Scientist: The target is a bacterial DUF3782 domain-containing protein: MATTSEDVWRLLAELATAQAELTAAQKETDKQLKETDLLLKEVSQQQKENAQQIKETDRQQKKTDKQLKELGQQIGGLGAKFGSFTEGLALPSMETILRQRFGMEVVSPSVRVSKNGQHLEIDVLAYTNGELNTAYIVEVKSHAREESITQLKSILQRFRRFFSEHKDKKLYGILAAVDLSPELREKILQEGLYVARIHDQVFELDIPDNFQPQPY

The starting binder is a nanobody: QVQLQESGGGLVAAGGSLRLSCAASGNSISNFAVGWYRQAPGKERELVASINGEGNAKYADSVKGRFTISRDNAKNTVYLAMASLKPEDTAVYYCAAARGGGPVPTEGAEKFFDYWGQGTQVTVSS

How does it sit?

Colleague: Mostly on its CDR3 loop. With sequential numbering rather than an antibody scheme, binder Phe112 lies against target Thr96, Ile97, Gln100 and Arg101 on a helix, while binder Phe32, Arg99 and Tyr115 gather around Asp209 in a target loop. All structures and binding effects here are computed, not measured. Each variant is compared with the template, the best design so far.

Scientist: Binder Glu107 has no steady target contact. Does E107T help or hurt?

Colleague: It hurts badly in the prediction, and the variant cannot be placed with confidence. Direct contacts don't explain why.

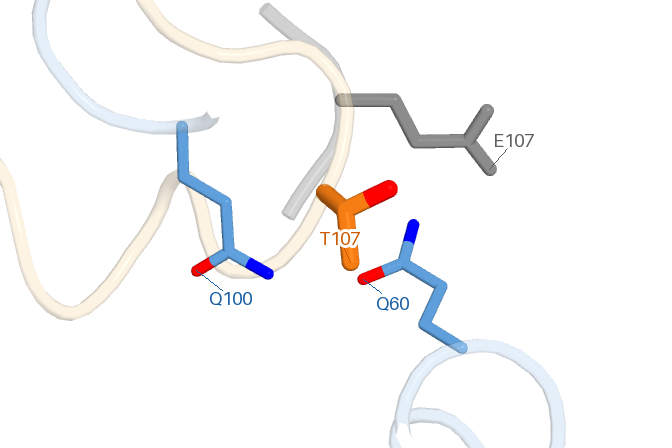
E107T overlaid on the earlier pose near target Gln60 and Gln100, with the old side chain gray, the new one orange and target residues blue. In every panel, a dashed line is a polar contact in that particular model; a bond that most other predictions lack is treated as absent in the text.

Scientist: Take N27S+T106S+K111E. Binder Thr106 hydrogen-bonds to the backbone of target Arg99 and Gln100, while binder Asn27 and Lys111 only graze the target. Weaker or stronger?

Colleague: Much weaker, as modelled. The pose shifts, binder Ser106 loses those bonds, and binder Glu111 meets target Gln100. Threonine may anchor the loop, but its effect isn't isolated.

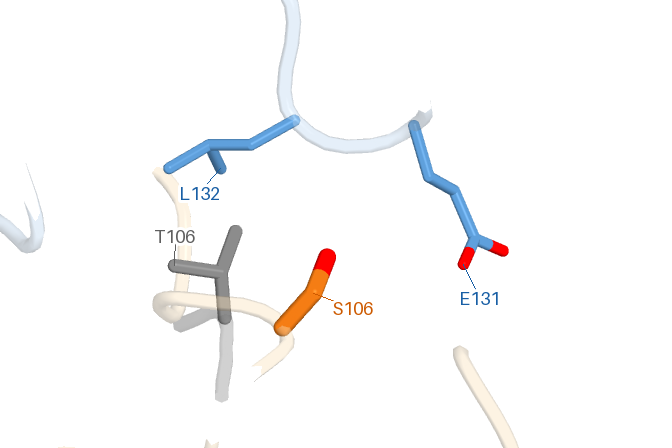
T106S near target Glu131 and Leu132, with the old binder overlaid on the new pose.

Scientist: Binder Gly108 brushes target Gln100. Could G108D cost some grip?

Colleague: No, the predicted grip stays about as before, and so the template is retained. The aspartate rests against target Gln100, but binder Thr106 loses a backbone bond there, perhaps cancelling the gain.

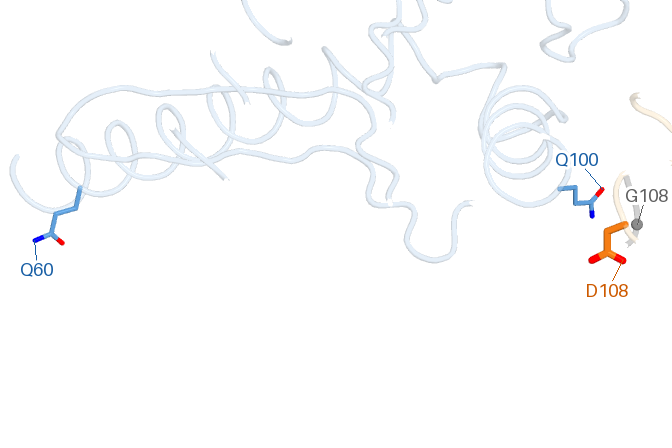
G108D with target Gln60 and Gln100.

Scientist: Binder Asn56 skims target Leu132 and Lys170, binder Pro103 sits against target Phe102, Leu132, Thr134 and Tyr136, and binder Phe112 covers the helix. Does N56Y+P103A+F112Y reduce the hold?

Colleague: No, the computed hold becomes firmer, and this becomes the template. Binder Tyr56 meets target Glu131 and Leu132, binder Ala103 meets target Arg101 and Phe102, and binder Tyr112 stays on the helix. Binder Val104 gains a backbone hydrogen bond with target Arg101. Removing proline may let the loop settle, though no single substitution can take the credit.

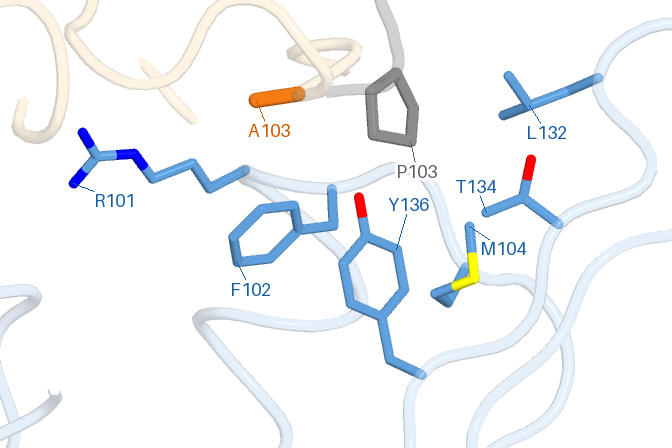
P103A among target Arg101, Phe102, Leu132, Thr134 and Tyr136.

Scientist: Binder Phe32, in CDR1, leans on target Asp209. Is F32Y something I'd regret ordering?

Colleague: Not really; predicted binding is about unchanged, so it isn't adopted. The tyrosine hydrogen-bonds to target Asp209 while binder Arg99 loses its salt bridge there, possibly an even trade.

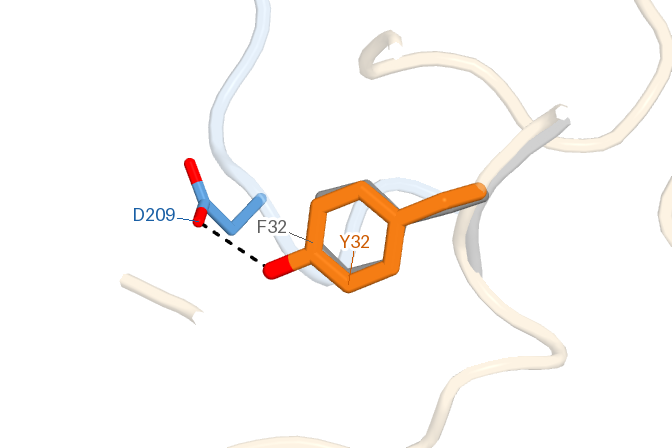
F32Y beside target Asp209.

Scientist: Binder Gly100 just reaches target Ile207. Does G100N help or hurt?

Colleague: It is predicted to hurt. The asparagine hydrogen-bonds to target Tyr194, but binder Ala103 loses contact with target Arg101. The loop may need glycine's flexibility more than another bond.

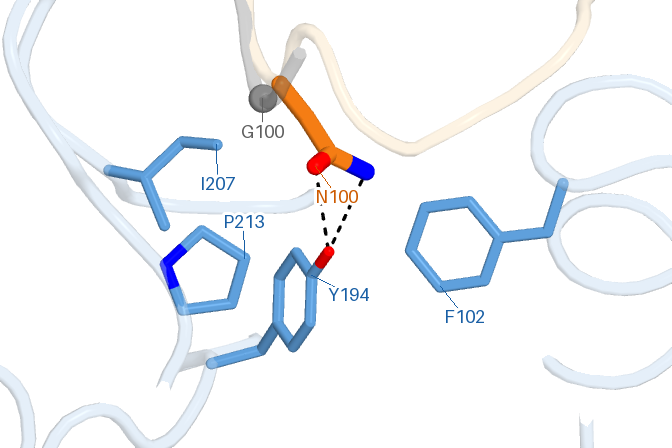
G100N with target Phe102, Tyr194, Ile207 and Pro213.

Scientist: Binder Tyr56, in CDR2, lies against target Glu131 and Leu132. Weaker or stronger with Y56G?

Colleague: Neither, by prediction, so the tyrosine stays. Its packing disappears while hydrogen bonds form elsewhere. The ring seems dispensable, suggesting that the earlier gain owed more to binder position 103 or 112.

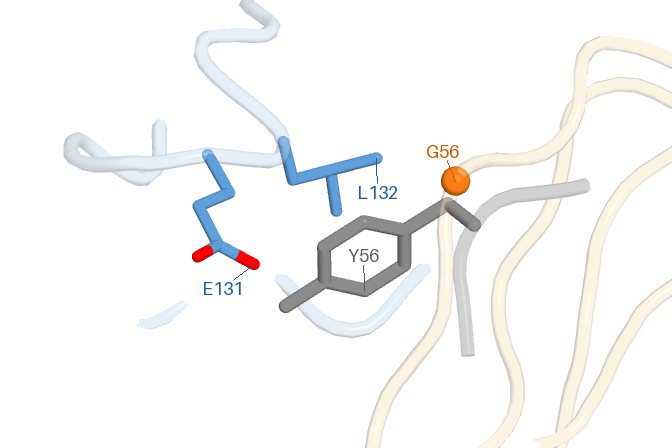
Y56G beside target Glu131 and Leu132.

Scientist: Binder Asn31 touches target Asn210 and hydrogen-bonds to target Gln212; binder Gly102 and Lys111 make only glancing contact. Could N31S+G102Y+K111V cost some grip?

Colleague: Yes, the modelled grip loosens greatly. Binder Ser31 bonds to the backbone of target Asp209 instead, and neither binder Tyr102 nor Val111 finds a steady partner. The ring may fit poorly, but any of the three could be responsible.

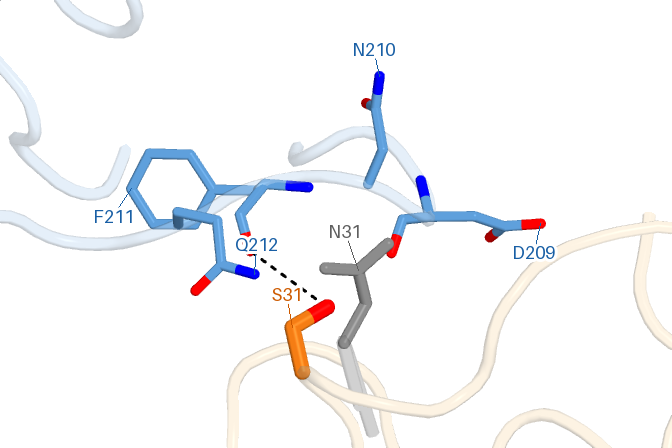
N31S near target Asp209, Asn210 and Gln212, with the old binder overlaid on the new pose.

Scientist: Binder Glu54 and Arg99 form salt bridges with target Lys170 and Asp209 respectively, and binder Gly100 grazes target Ile207. Does E54V+R99F+G100Y reduce the hold?

Colleague: Yes, the predicted hold is sharply reduced, and no reliable pose emerges. Removing two complementary charges while crowding two rings into the loop is a plausible cause.

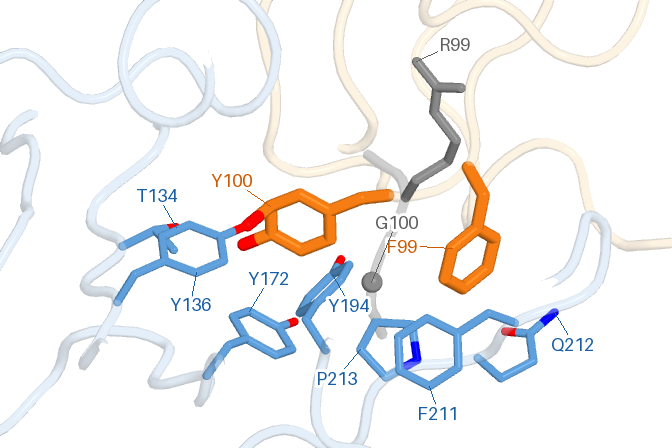
R99F+G100Y with target Tyr136, Tyr172, Tyr194 and Phe211.

Scientist: Binder Gly102 skims target Tyr136 and Tyr194, binder Tyr112 rests on the helix, and binder Tyr115 hydrogen-bonds to target Asp209. Would I regret ordering G102L+Y112F+Y115L?

Colleague: Probably; computed binding gets worse. Binder Leu102 reaches target Tyr172 and Pro213, and binder Phe112 still covers the helix, but binder Leu115 and Gln1 lose their bonds to target Asp209. That loss is the likeliest cause.

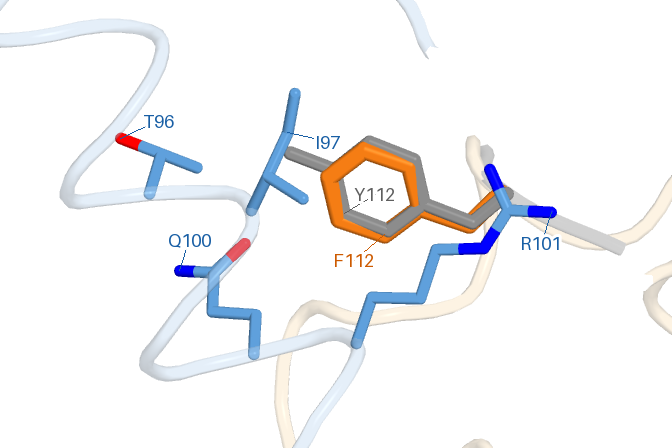
Y112F against target Thr96, Ile97, Gln100 and Arg101.

Scientist: Besides its salt bridge, binder Arg99 hydrogen-bonds to target Arg101 and the backbone of target Ile207. Does R99T alone help or hurt?

Colleague: It hurts predicted binding severely. Threonine bonds to target Arg101 and keeps the packing, but loses the salt bridge and the bond to target Ile207. Binder Gln1 and Asn31 also lose contacts on that target loop, which probably suits a long, positive side chain.

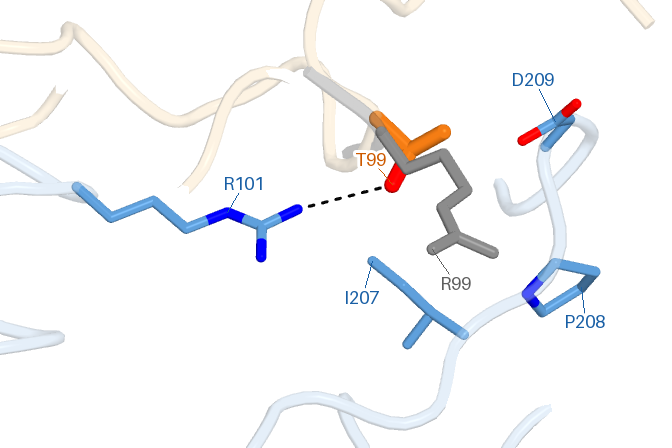
R99T with target Arg101, Ile207, Pro208 and Asp209.

Scientist: Binder Ala103 contacts target Arg101 and Phe102, binder Gly108 brushes target Gln100, and binder Tyr115 holds target Asp209. Weaker or stronger with A103V+G108R+Y115I?

Colleague: Far weaker, as computed. Binder Val103 and Arg108 hardly reach the target, and binder Ile115 has no steady contact. Branched valine may fit poorly, compounding the loss of the tyrosine.

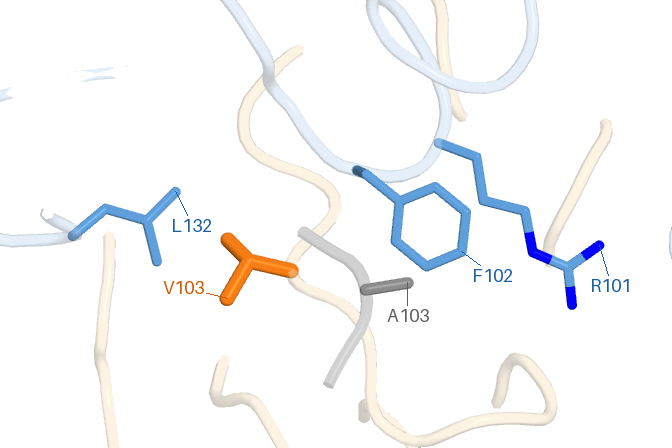
A103V near target Arg101, Phe102 and Leu132.

Scientist: Binder Tyr115 both lies against target Asp209 and bonds to it. Could Y115S by itself cost some grip?

Colleague: Yes, the predicted grip loosens. Serine makes no steady contact, and binder Arg99 loses its salt bridge. Leucine and isoleucine also lost contact here, so the position seems to need a hydroxyl with tyrosine's reach.

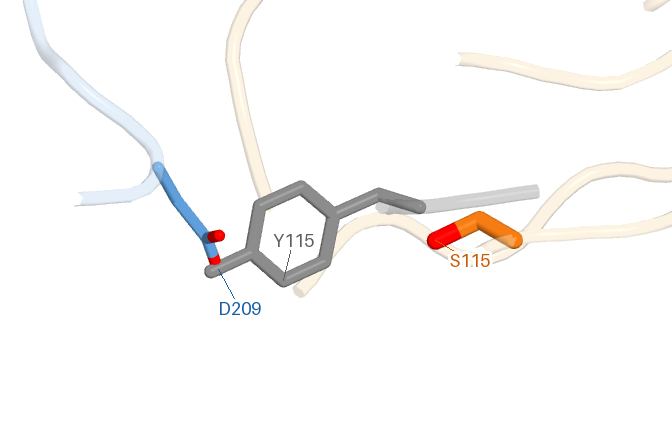
Y115S beside target Asp209.

Scientist: Binder Ala98 has no steady target contact in this template. Does A98L reduce the hold?

Colleague: No, the modelled hold becomes firmer, and A98L joins the template. Leucine reaches target Arg101, probably lying along the nonpolar part of its side chain. Binder Lys111 also gains a hydrogen bond to target Gln100, though some packing elsewhere on the helix is lost.

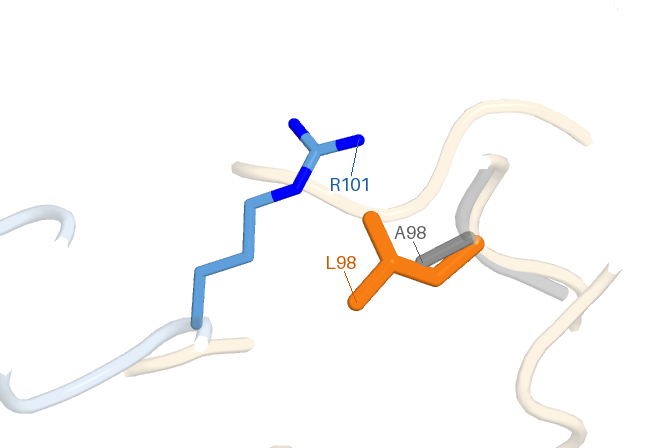
A98L beside target Arg101.

Scientist: Binder Gly102 still only skims target Tyr136 and Tyr194. Is G102N something I'd regret ordering?

Colleague: No, it improves predicted binding and is carried forward. Asparagine hydrogen-bonds to both tyrosines and nestles against target Tyr172, Tyr194 and Pro213. A compact amide seems to suit their hydroxyls; neither tyrosine nor leucine made those bonds from this position.

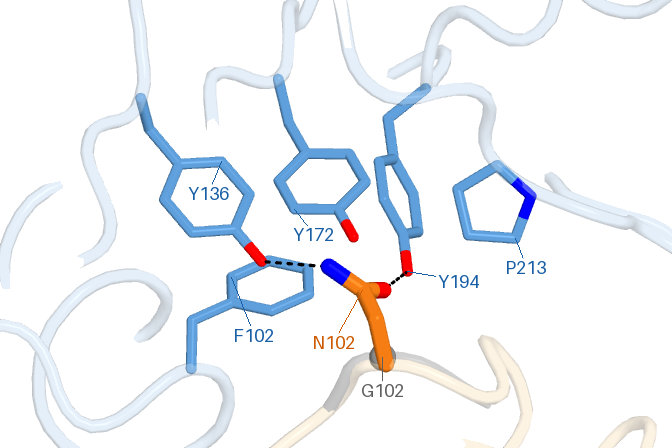
G102N among target Tyr136, Tyr172, Tyr194 and Pro213, with the old binder overlaid on the new pose.

Scientist: Binder Val104 pairs backbones with target Arg101 and Gly103, binder Pro105 grazes the helix, and binder Tyr112 contacts target Ile97 and Arg101. Does V104A+P105L+Y112W help or hurt?

Colleague: It is expected to hurt. Binder Trp112 covers more of the helix, but backbone bonds from binder positions 104 and 106 to target Gly103 and Gln100 disappear. The loop's shape may matter more than the added surface.

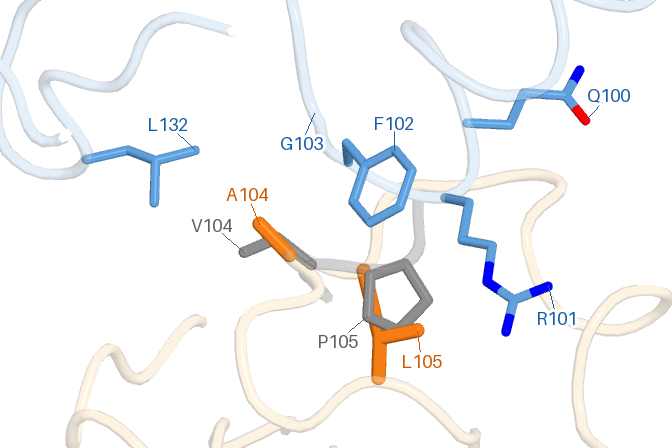
V104A+P105L with target Gln100, Arg101, Gly103 and Leu132.

Scientist: Binder Ser30 has no steady contact, binder Leu98 rests on target Arg101, and binder Arg99 bridges to target Asp209. Weaker or stronger with S30W+L98I+R99K?

Colleague: Neither, in the prediction, so the template stands. Binder Trp30 merely brushes target Gln212, and binder Ile98 keeps the packing. Lysine retains the bond to the backbone of target Ile207 without the salt bridge, so length and charge may matter more than that particular pairing.

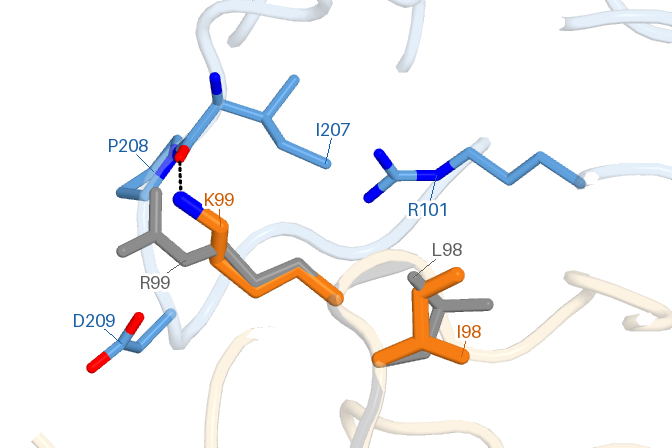
L98I+R99K with target Arg101, Ile207, Pro208 and Asp209.

Scientist: Which design comes out best overall?

Colleague: The one carrying N56Y+A98L+G102N+P103A+F112Y: QVQLQESGGGLVAAGGSLRLSCAASGNSISNFAVGWYRQAPGKERELVASINGEGYAKYADSVKGRFTISRDNAKNTVYLAMASLKPEDTAVYYCAALRGGNAVPTEGAEKYFDYWGQGTQVTVSS

It is predicted to bind far better than the start, with a confidently modelled interface.

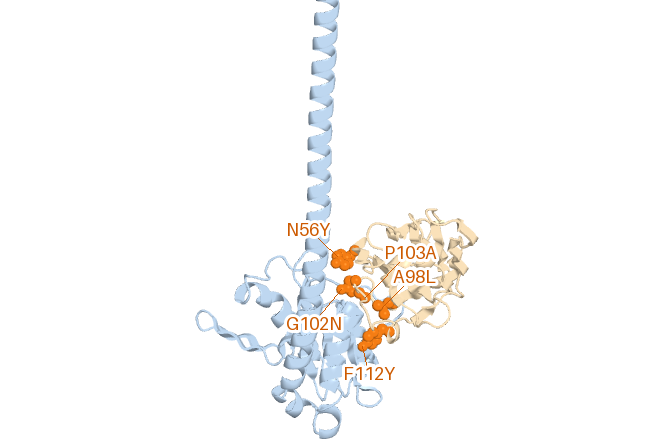
The final complex, with the target pale blue, the binder pale orange and side chains that differ from the start as orange spheres.

Scientist: What does this target want from a binder?

Colleague: The predictions favor a CDR3 that engages three patches. For the target helix, they favor leucine or perhaps isoleucine at binder position 98 and an aromatic ring at 112, with Tyr112 and a small Ala103 supported only in combination. For the target's tyrosine cluster, they favor asparagine at binder position 102. Around target Asp209, they favor binder Tyr115 and a long, positive side chain at binder position 99.

Avoid shortening those last two, or replacing binder Gly100 or Glu107. Binder Glu54 and the stretch from Val104 to Thr106 also look worth keeping, although that evidence comes from combined substitutions. Added bulk is not favored when the loop loses backbone hydrogen bonds along with it.